# Editing a minibinder against a rubrerythrin-like protein

The target is a rubrerythrin diiron-binding domain-containing protein from candidate division Zixibacteria, possibly a single domain of it: MSPVSQTVLDGLNEGIKAELAAYVFYMKGMHSTSEQRLKDLLATLASEEKDHYKILERQYDNLVRSEIWAPYNDIMLQPGLPNIDEQVEDVHDEYIDEITEKTSPMRILEIALMLEKRARDHYAGMAEKVDDPRGKEMFKYLSKFENVHVNKITKMMKEFEK

The starting design is an 89-residue minibinder: EEKEERLERVKEGLIRILSPFLSKEEAEKAVADLVEEVGKVKTKEEAIEVAKKVIKKYGLEDNPDFAEFYKDQGPFFYDIVEKLVDVLQ

The two are predicted to dock like this:
Amino acid sequence: MSPVSQTVLDGLNEGIKAELAAYVFYMKGMHSTSEQRLKDLLATLASEEKDHYKILERQYDNLVRSEIWAPYNDIMLQPGLPNIDEQVEDVHDEYIDEITEKTSPMRILEIALMLEKRARDHYAGMAEKVDDPRGKEMFKYLSKFENVHVNKITKMMKEFEK
Amino acid sequence: EEKEERLERVKEGLIRILSPFLSKEEAEKAVADLVEEVGKVKTKEEAIEVAKKVIKKYGLEDNPDFAEFYKDQGPFFYDIVEKLVDVLQ
């Protein structure tokens, strides 16, 4: 059993903050746009970022309390996972503040793409830094999942480019 | 914890695992098939074989994104299928 480094804990917190910011951004974008296809995509992305937030928060808490990583599946199936909505009021991000009812679907998608690529690359980097196989597996999974988000966003951007 | 609540969480987990590769409707339908067919077997080995049939039925065996994910995370999916057996008894 290896002690959990502060670098790993800081990386988890960075991921938690990123998921929360993305969730808030997607919720705001979803309510701001009149494009139904974009609204539906953003709702899906928000729901999935909410899931990622719950996993990361519980894993952070596990490490702080016990210094023991839990497998992703064991966390996902636990009752009483953290509620992201309790943290929404503290989120401040210039990209969230930019969104209004006048913001184009393409601009919303451009911001979404940037956020997802940052998260993907962050989790890939964390997978390299973490030695525990359960933590490494979690970060690899999250990185792959965010890459699926990148692909979904890119596909919709092409539809709006025509 | 109530058995029904545990079952719902396992179903939700299976949907989350499949959702990157299937539409929401397809993922829900695949999980419904899993629950029904896994409910007919007694062993985890039998449940894994059920899961392989469902993967094939929904085209996931030939899905390049799922195939790539499966090589790294295949045990991940089957672990939850085994948990489904425990919940369904």
């Amino acid at each position: 059993m290896s002690p959990v480094s502060q670098t790993v804990l800081d990386g988890l917190n960075e991921g938690i903050k990123a998921e929360l910011a993305a969730y808030v951004f997607y919720m705001k974008g979803m309510h701001s746009t009149s494009e139904q296809r974009l609204k539906d995509l953003l709702a899906t992305l928000a729901s999935e970022e909410k899931d990622h937030y719950k996993i990361l928060e519980r894993q952070y808490d596990n490490l702080v309390r016990s210094e023991i990583w839990a497998p992703y599946n064991d966390i996902m199936l636990q009752p009483g996972l953290p509620n992201i909505d309790e943290q929404v009021e503290d989120v401040h991000d210039e990209y969230i503040d930019e969104i209004t009812e006048k913001t184009s679907p393409m601009r919303i998608l451009e911001i979404a793409l940037m956020l997802e690529k940052r998260a993907r690359d962050h989790y890939a980097g964390m997978a390299e830094k973490v030695d525990d196989p359960r933590g490494k597996e979690m970060f690899k999974y999250l990185s792959k999942f965010e890459n699926v988000h990148v692909n979904k966003i890119t596909k919709m951007m092409k539809e709006f480019e025509k | 914890e109530e058995k029904e609540e545990r079952l719902e969480r396992v179903k939700e987990g299976l949907i989350r695992i499949l959702s990157p590769f299937l539409s929401k409707e397809e993922a829900e339908k695949a999980v419904a098939d899993l629950v029904e067919e896994v409910g007919k077997v007694k062993t985890k080995e039998e449940a894994i074989e059920v899961a392989k049939k469902v993967i094939k039925k929904y085209g996931l065996e030939d899905n390049p994104d799922f195939a790539e994910f499966y090589k790294d995370q295949g045990p991940f999916f089957y672990d939850i299928v085994e948990k489904l057996v425990d919940v369904l008894q």

The site is mostly helical. It includes the target's acidic Asp51, a stretch from Tyr72 to Pro79, and a helical face bearing Tyr141, Lys144 and Phe145. From the binder's first helix, Arg9 reaches the target's Leu77 and Pro79, while Arg16 pairs with Asp51. From its fourth helix, Phe69, Phe76 and Ile80 supply nonpolar packing, flanked by charged residues.

All structures and binding outcomes here come from computed predictions, with nothing measured. Each candidate is built on and compared with the working design, meaning the best so far. Edits always refer to binder residues.

## Arg9Ala + Ser19Thr + Ile80Lys

This candidate is expected to be a much weaker binder, and it has no reliable modelled pose. Alanine cannot replace Arg9's hydrogen bond to the backbone of the target's Leu77, and lysine puts a charge where Ile80 meets the target's Asn73 and Met76. Either could matter more than the edit at Ser19, which only grazes the target.

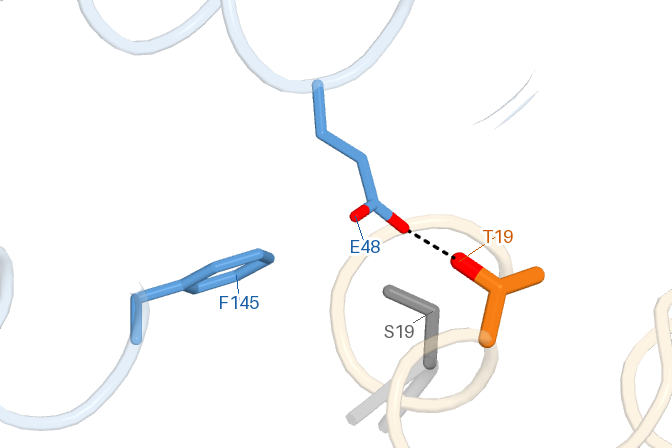
Ser19Thr is shown near the target's Glu48 and Phe145, with the old side chain gray, the new one orange and target residues blue. Only one of the repeated predictions is pictured each time, with dashes for its possible hydrogen bonds; the text counts only contacts that most of the models share.

## Val10Ile + Arg16Phe + Phe76Leu

Weaker binding is expected here, and the placement of the binder becomes uncertain. Phenylalanine at 16 cannot form a salt bridge with the target's Asp51. Leucine at 76 removes the ring that lies against the target's Tyr72, Asn73 and Tyr141. Both are plausible costs, while Val10 has little contact to lose.

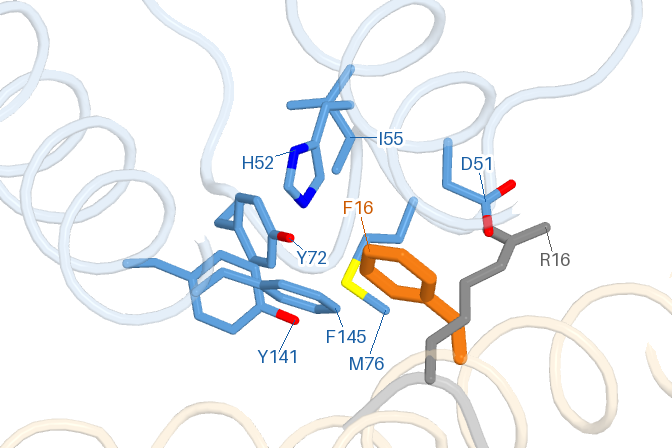
Arg16Phe is shown with target residues including Asp51, His52, Ile55 and Met76.

## Glu1Val + Phe76Tyr + Asp79Glu

The prediction is for a far weaker binder, with no dependable pose. Glu1 has no steady target contact, so suspicion falls on the fourth helix. Tyrosine adds a hydroxyl that may be hard to accommodate among the target's rings, and the longer glutamate may disturb Asp79's hydrogen bond to the target's Asn73.

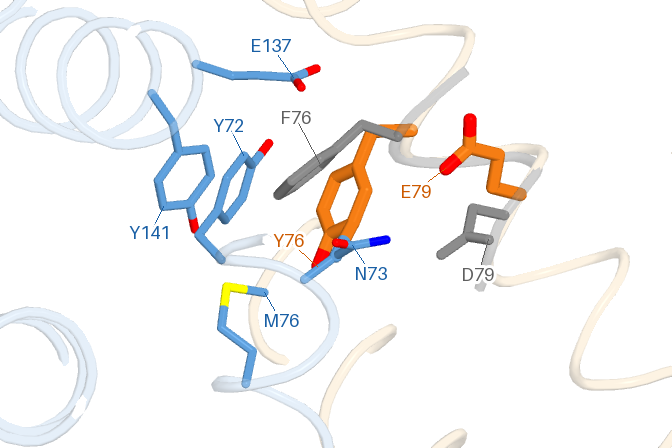
Phe76Tyr and Asp79Glu are shown with the target's Tyr72, Asn73, Met76, Glu137 and Tyr141.

## Arg9Asp + Arg16Ile + Ile17Leu

These edits are expected to weaken binding greatly. Both contacting arginines disappear, including the partner of the target's Asp51, and the side chain resting on its Met76 changes shape. With no trustworthy pose, the loss of charge pairing is only one possible explanation.

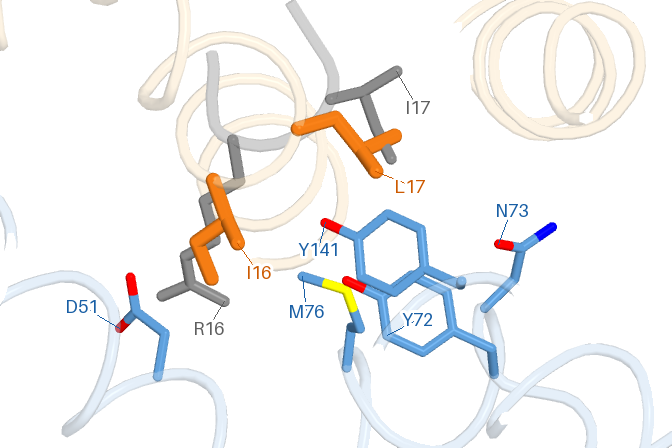
Arg16Ile and Ile17Leu are shown with target residues including Asp51, Tyr72 and Met76.

## Glu1Lys + Arg16Leu + Ile80Val

A much weaker binder is expected, again without a settled pose. Like phenylalanine and isoleucine, leucine at 16 offers the target's Asp51 no countercharge. Valine also shortens the side chain at 80, which could loosen its packing on the target's Met76.

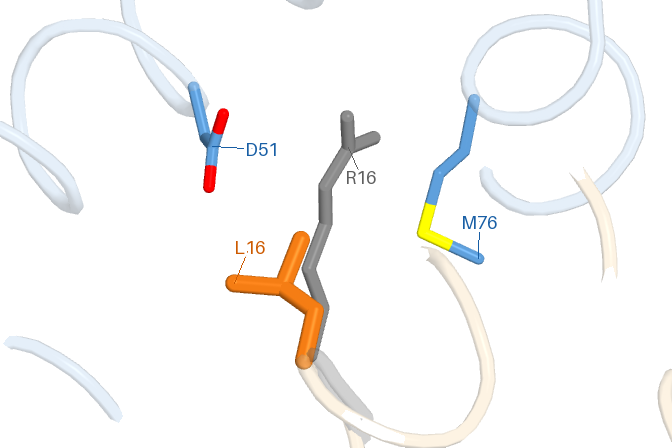
Arg16Leu, laid onto the earlier design's pose, is shown with the target's Asp51 and Met76.

## Phe69Met + Gln73Phe

This pair is expected to make a much stronger binder, and it becomes the working design. Gln73 only brushes the target's Lys140 and Tyr141, whereas Phe73 packs against both, along with Glu137 and Lys144. The long stems of lysine and glutamate offer nonpolar surface that can suit a ring.

Flexible Met69 keeps the old contacts with the target's Tyr141 and Lys144 and adds Phe145. Elsewhere, the binder's Asp65 gains contact with Val148, and its Ile80 with Leu77. Fuller packing probably explains the gain, though the two edits share the credit.

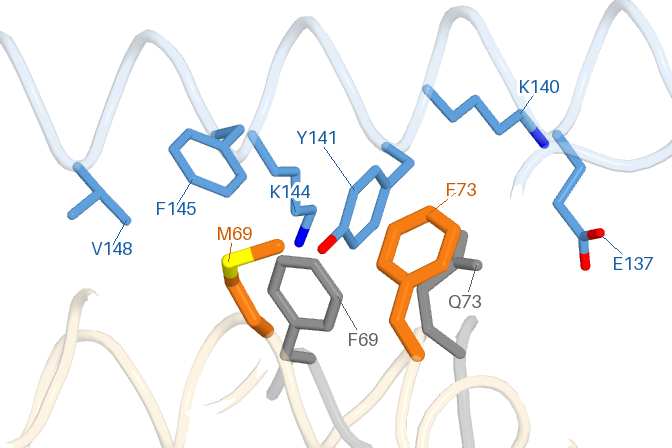
Phe69Met and Gln73Phe are shown with the target's Glu137, Lys140, Tyr141, Lys144, Phe145 and Val148.

## Val10Trp + Phe73Tyr

Predicted binding is much weaker. Trp10 does pack on the target's Leu77, but Tyr73 loses Lys140 and Tyr141. The binder's Arg9 and Phe76 also lose their hydrogen bonds, and Phe76 leaves the target's Tyr141. Such scattered losses suggest that the added bulk at one or both positions shifts the binder.

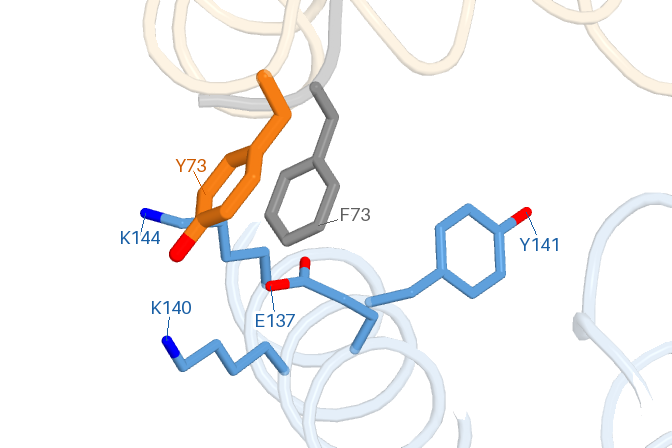
Phe73Tyr is shown with the target's Glu137, Lys140, Tyr141 and Lys144.

## Arg16Lys + Glu68Asp + Ile80Leu

The candidate is expected to be a stronger binder, and all three edits carry forward. Lys16 retains the salt bridge to the target's Asp51 and adds packing on Met76, despite sitting near the like-charged Lys54. Where Glu68 hardly reaches the target's Lys144, Asp68 forms a salt bridge and a backbone hydrogen bond with it. Leu80 keeps isoleucine's partners. The new pairing at 68 is an appealing explanation, but it is not tested alone.

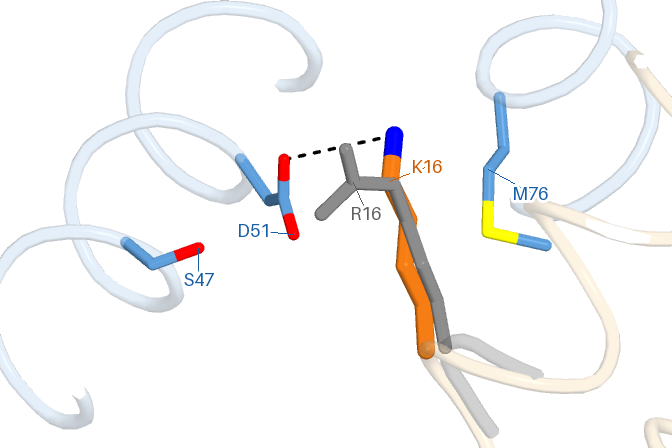
Arg16Lys is shown with the target's Ser47, Asp51 and Met76.

## Arg9Glu + Met69Phe + Phe76Lys

Expected binding drops sharply, and no convincing pose emerges. Lysine brings a charge into the spot where Phe76 packs on the target's Tyr72 and Tyr141, a likely penalty. The charge reversal at 9 and the return to a rigid ring at 69 may also contribute.

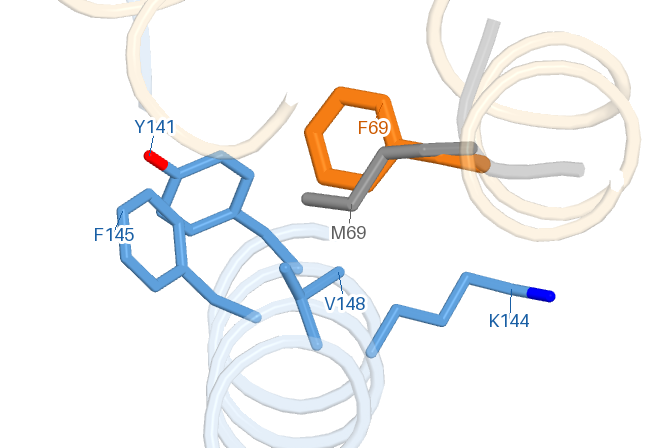
Met69Phe is shown with the target's Tyr141, Lys144, Phe145 and Val148.

## Phe21Leu + Phe73Gln

This combination is expected to be a weaker binder. Leu21, in a binder loop, scarcely reaches the target's Val148, on which Phe21 packs. Gln73 keeps the target's Lys140 but gives up Tyr141 and Lys144. Both edits reduce packing, which fits the idea that these rings provide useful coverage.

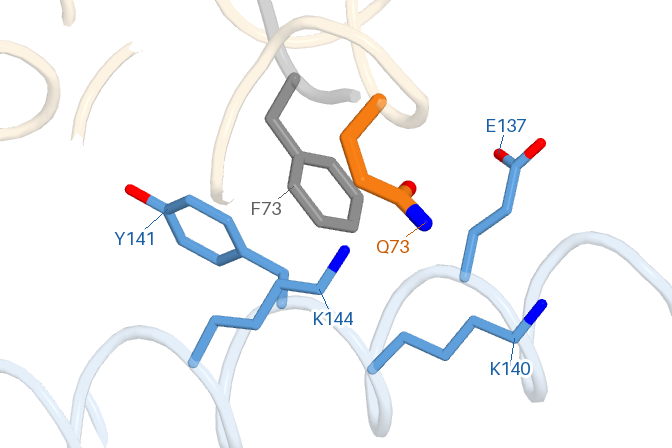
Phe73Gln is shown with the target's Glu137, Lys140, Tyr141 and Lys144.

## Lys16Arg + Asp65Glu

The expectation is a weaker binder. Arg16 keeps the salt bridge to the target's Asp51 and gains a hydrogen bond to Ser47, but loses Met76. Glu65 still hydrogen bonds to the target's Asn151, yet no longer packs on it or on Val148. Preserving charge evidently does not guarantee preserving fit.

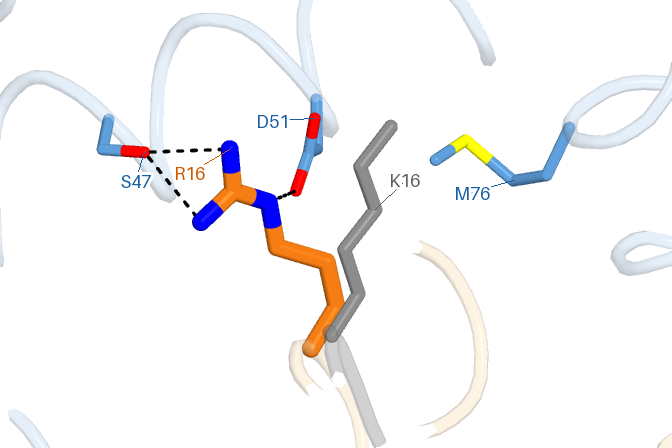
Lys16Arg is shown with the target's Ser47, Asp51 and Met76.

## Glu2Ser + Pro75His + Lys83Arg

Together these are expected to give a stronger binder, which takes over as the working design. Pro75 has no steady target contact, while His75 packs on and hydrogen bonds to the target's Glu137. Removing a proline may also steady the fourth helix.

Arg83 keeps the packing on the target's Leu77 and makes a salt bridge to Asp74, which Lys83 has in the starting design but lacks just before this edit. Position 2 stays out of contact, so the new polar interactions are the likelier source of the gain.

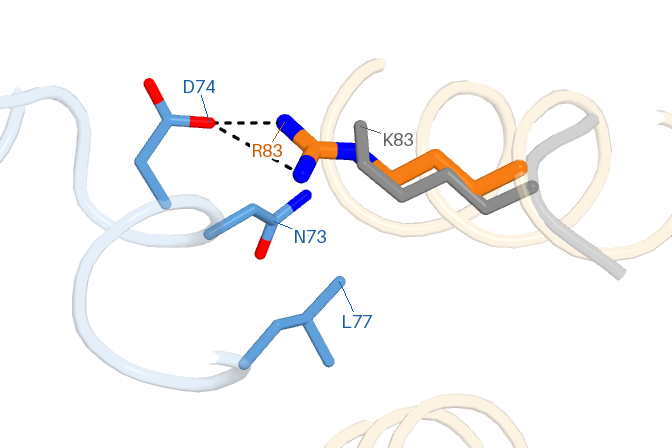
Lys83Arg is shown with the target's Asn73, Asp74 and Leu77.

## Val10Lys + Pro20Met + Asp68Gln

A far weaker binder is predicted, and its pose is unresolved. Neutral glutamine cannot keep Asp68's salt bridge to the target's Lys144. Replacing Pro20 may loosen the loop that meets the target's Phe145 and Lys152, and lysine at 10 adds a charge near its nonpolar Leu77.

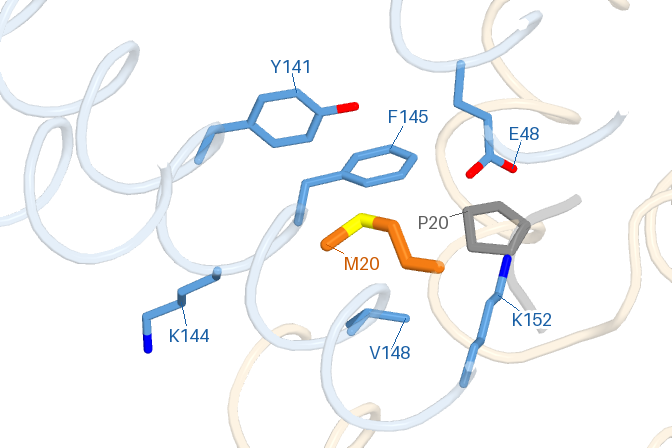
Pro20Met is shown with target residues including Glu48, Phe145, Val148 and Lys152.

## Glu1Ala + Arg9Lys

Expected binding is about the same, and the working design stays. Lys9 only skims the target's Leu77, Gln78 and Pro79, without arginine's hydrogen bond, and Ala1 makes no steady contact. That hydrogen bond therefore seems dispensable, which cautions against blaming earlier declines on its loss alone.

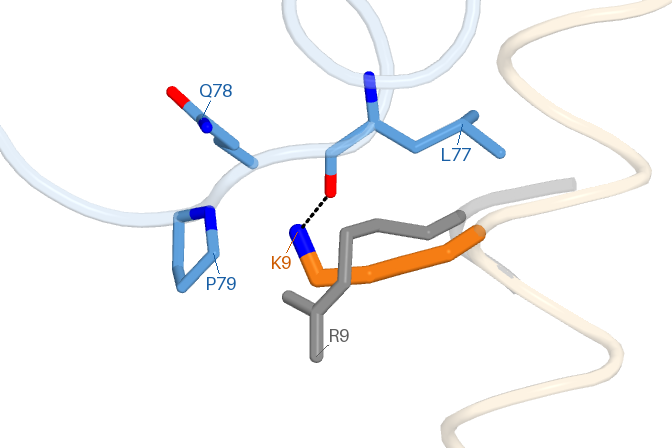
Arg9Lys is shown with the target's Leu77, Gln78 and Pro79.

## Arg9Ser + His75Trp + Phe76His

This candidate is expected to bind more weakly. Ser9 keeps the hydrogen bond to the target's Leu77 but leaves Pro79. Trp75 packs on the target's Glu137 without hydrogen bonding to it, and the binder's Phe73 and His76 both lose that glutamate. His76 does gain hydrogen bonds to the target's Asn73 and Tyr141, but these may not repay the cost of burying a more polar ring.

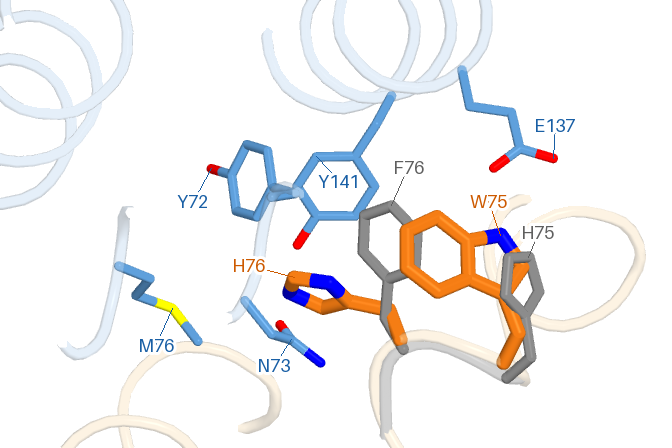
Phe76His and His75Trp are shown with the target's Tyr72, Asn73, Met76, Glu137 and Tyr141.

## Met69Ile + Phe73Ile

The two isoleucines are expected to make a much weaker binder. Ile69 trades the target's Phe145 for Val148. Ile73 retains only Tyr141, losing Glu137, Lys140 and Lys144. Being hydrophobic is apparently not enough, as a short, branched side chain cannot cover what the ring does.

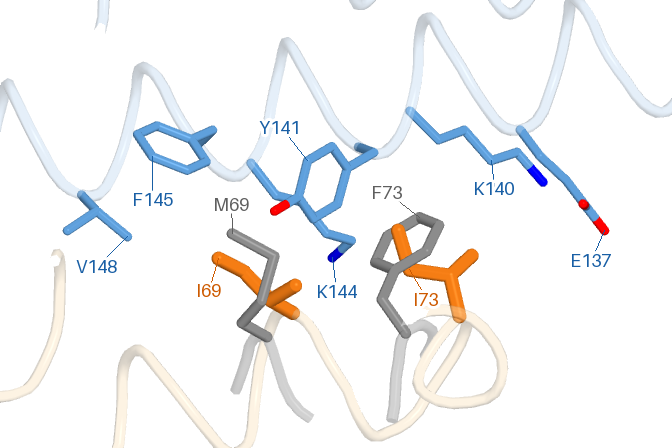
Met69Ile and Phe73Ile are shown with the target's Glu137, Lys140, Tyr141, Lys144, Phe145 and Val148.

## Pro20Leu + Phe76Trp + Leu80Arg

Much weaker binding is expected. Leu20 adds contact with the target's Val148, but the binder's Phe21 loses it. Trp76 still packs among the target's tyrosines, yet its backbone hydrogen bond to Asn73 disappears, as does the bond from the binder's Asp79. Arg80 makes only glancing contact with the target's Asn73 and Met76 and leaves Leu77. A larger ring and a charge on a nonpolar patch could both unseat this helix.

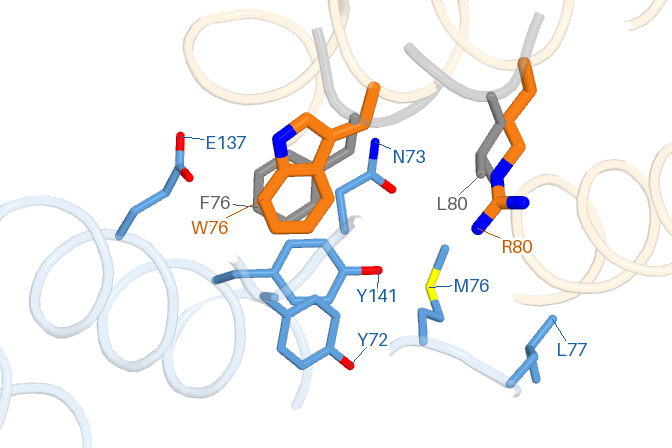
Phe76Trp and Leu80Arg are shown with the target's Tyr72, Asn73, Met76, Leu77, Glu137 and Tyr141.

## The final design

The best design overall carries Glu2Ser + Arg16Lys + Glu68Asp + Phe69Met + Gln73Phe + Pro75His + Ile80Leu + Lys83Arg. It is expected to be a much stronger binder than the starting design, and its interface is modelled with confidence.

Its sequence is: ESKEERLERVKEGLIKILSPFLSKEEAEKAVADLVEEVGKVKTKEEAIEVAKKVIKKYGLEDNPDFADMYKDFGHFFYDLVERLVDVLQ

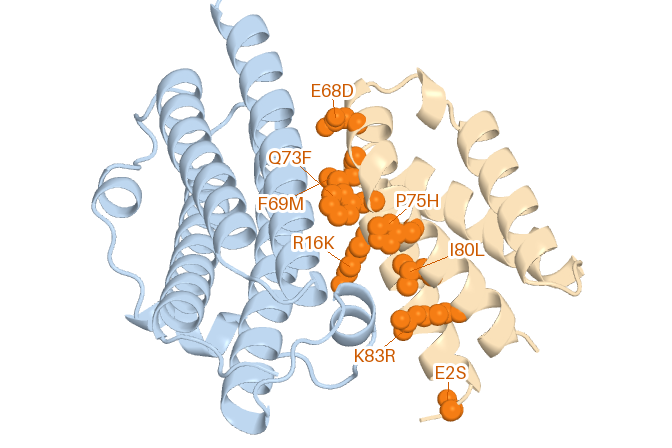
The whole final complex is shown with the target pale blue, the binder pale orange and side chains that differ from the start as orange spheres.

## What this target wants

The predictions favor a nonpolar strip along the binder's fourth helix. Met69 and Phe73 cover the target's Tyr141 and Lys144, Phe76 meets its Tyr72 and Tyr141, and Leu80 rests on its Met76 and Leu77. The binder's Pro20 and Phe21 extend that packing to Phe145 and Val148.

Around this strip, they favor polar partners of the right length. The binder's Lys16 pairs with the target's Asp51, Asp68 and Asp72 with Lys144, and Arg83 with Asp74. Hydrogen bonds link the binder's Asp65 to the target's Asn151, His75 to Glu137, and Asp79 to Asn73. Position 9 appears to accept either arginine or lysine.

The predictions argue against hydrophobic residues at 16, positive charges at 80, and replacing Pro20 or the phenylalanines at 73 and 76, even with other aromatics. Because every candidate combines edits, these preferences are inferences, best supported where several different replacements at one position all accompany weaker predicted binding.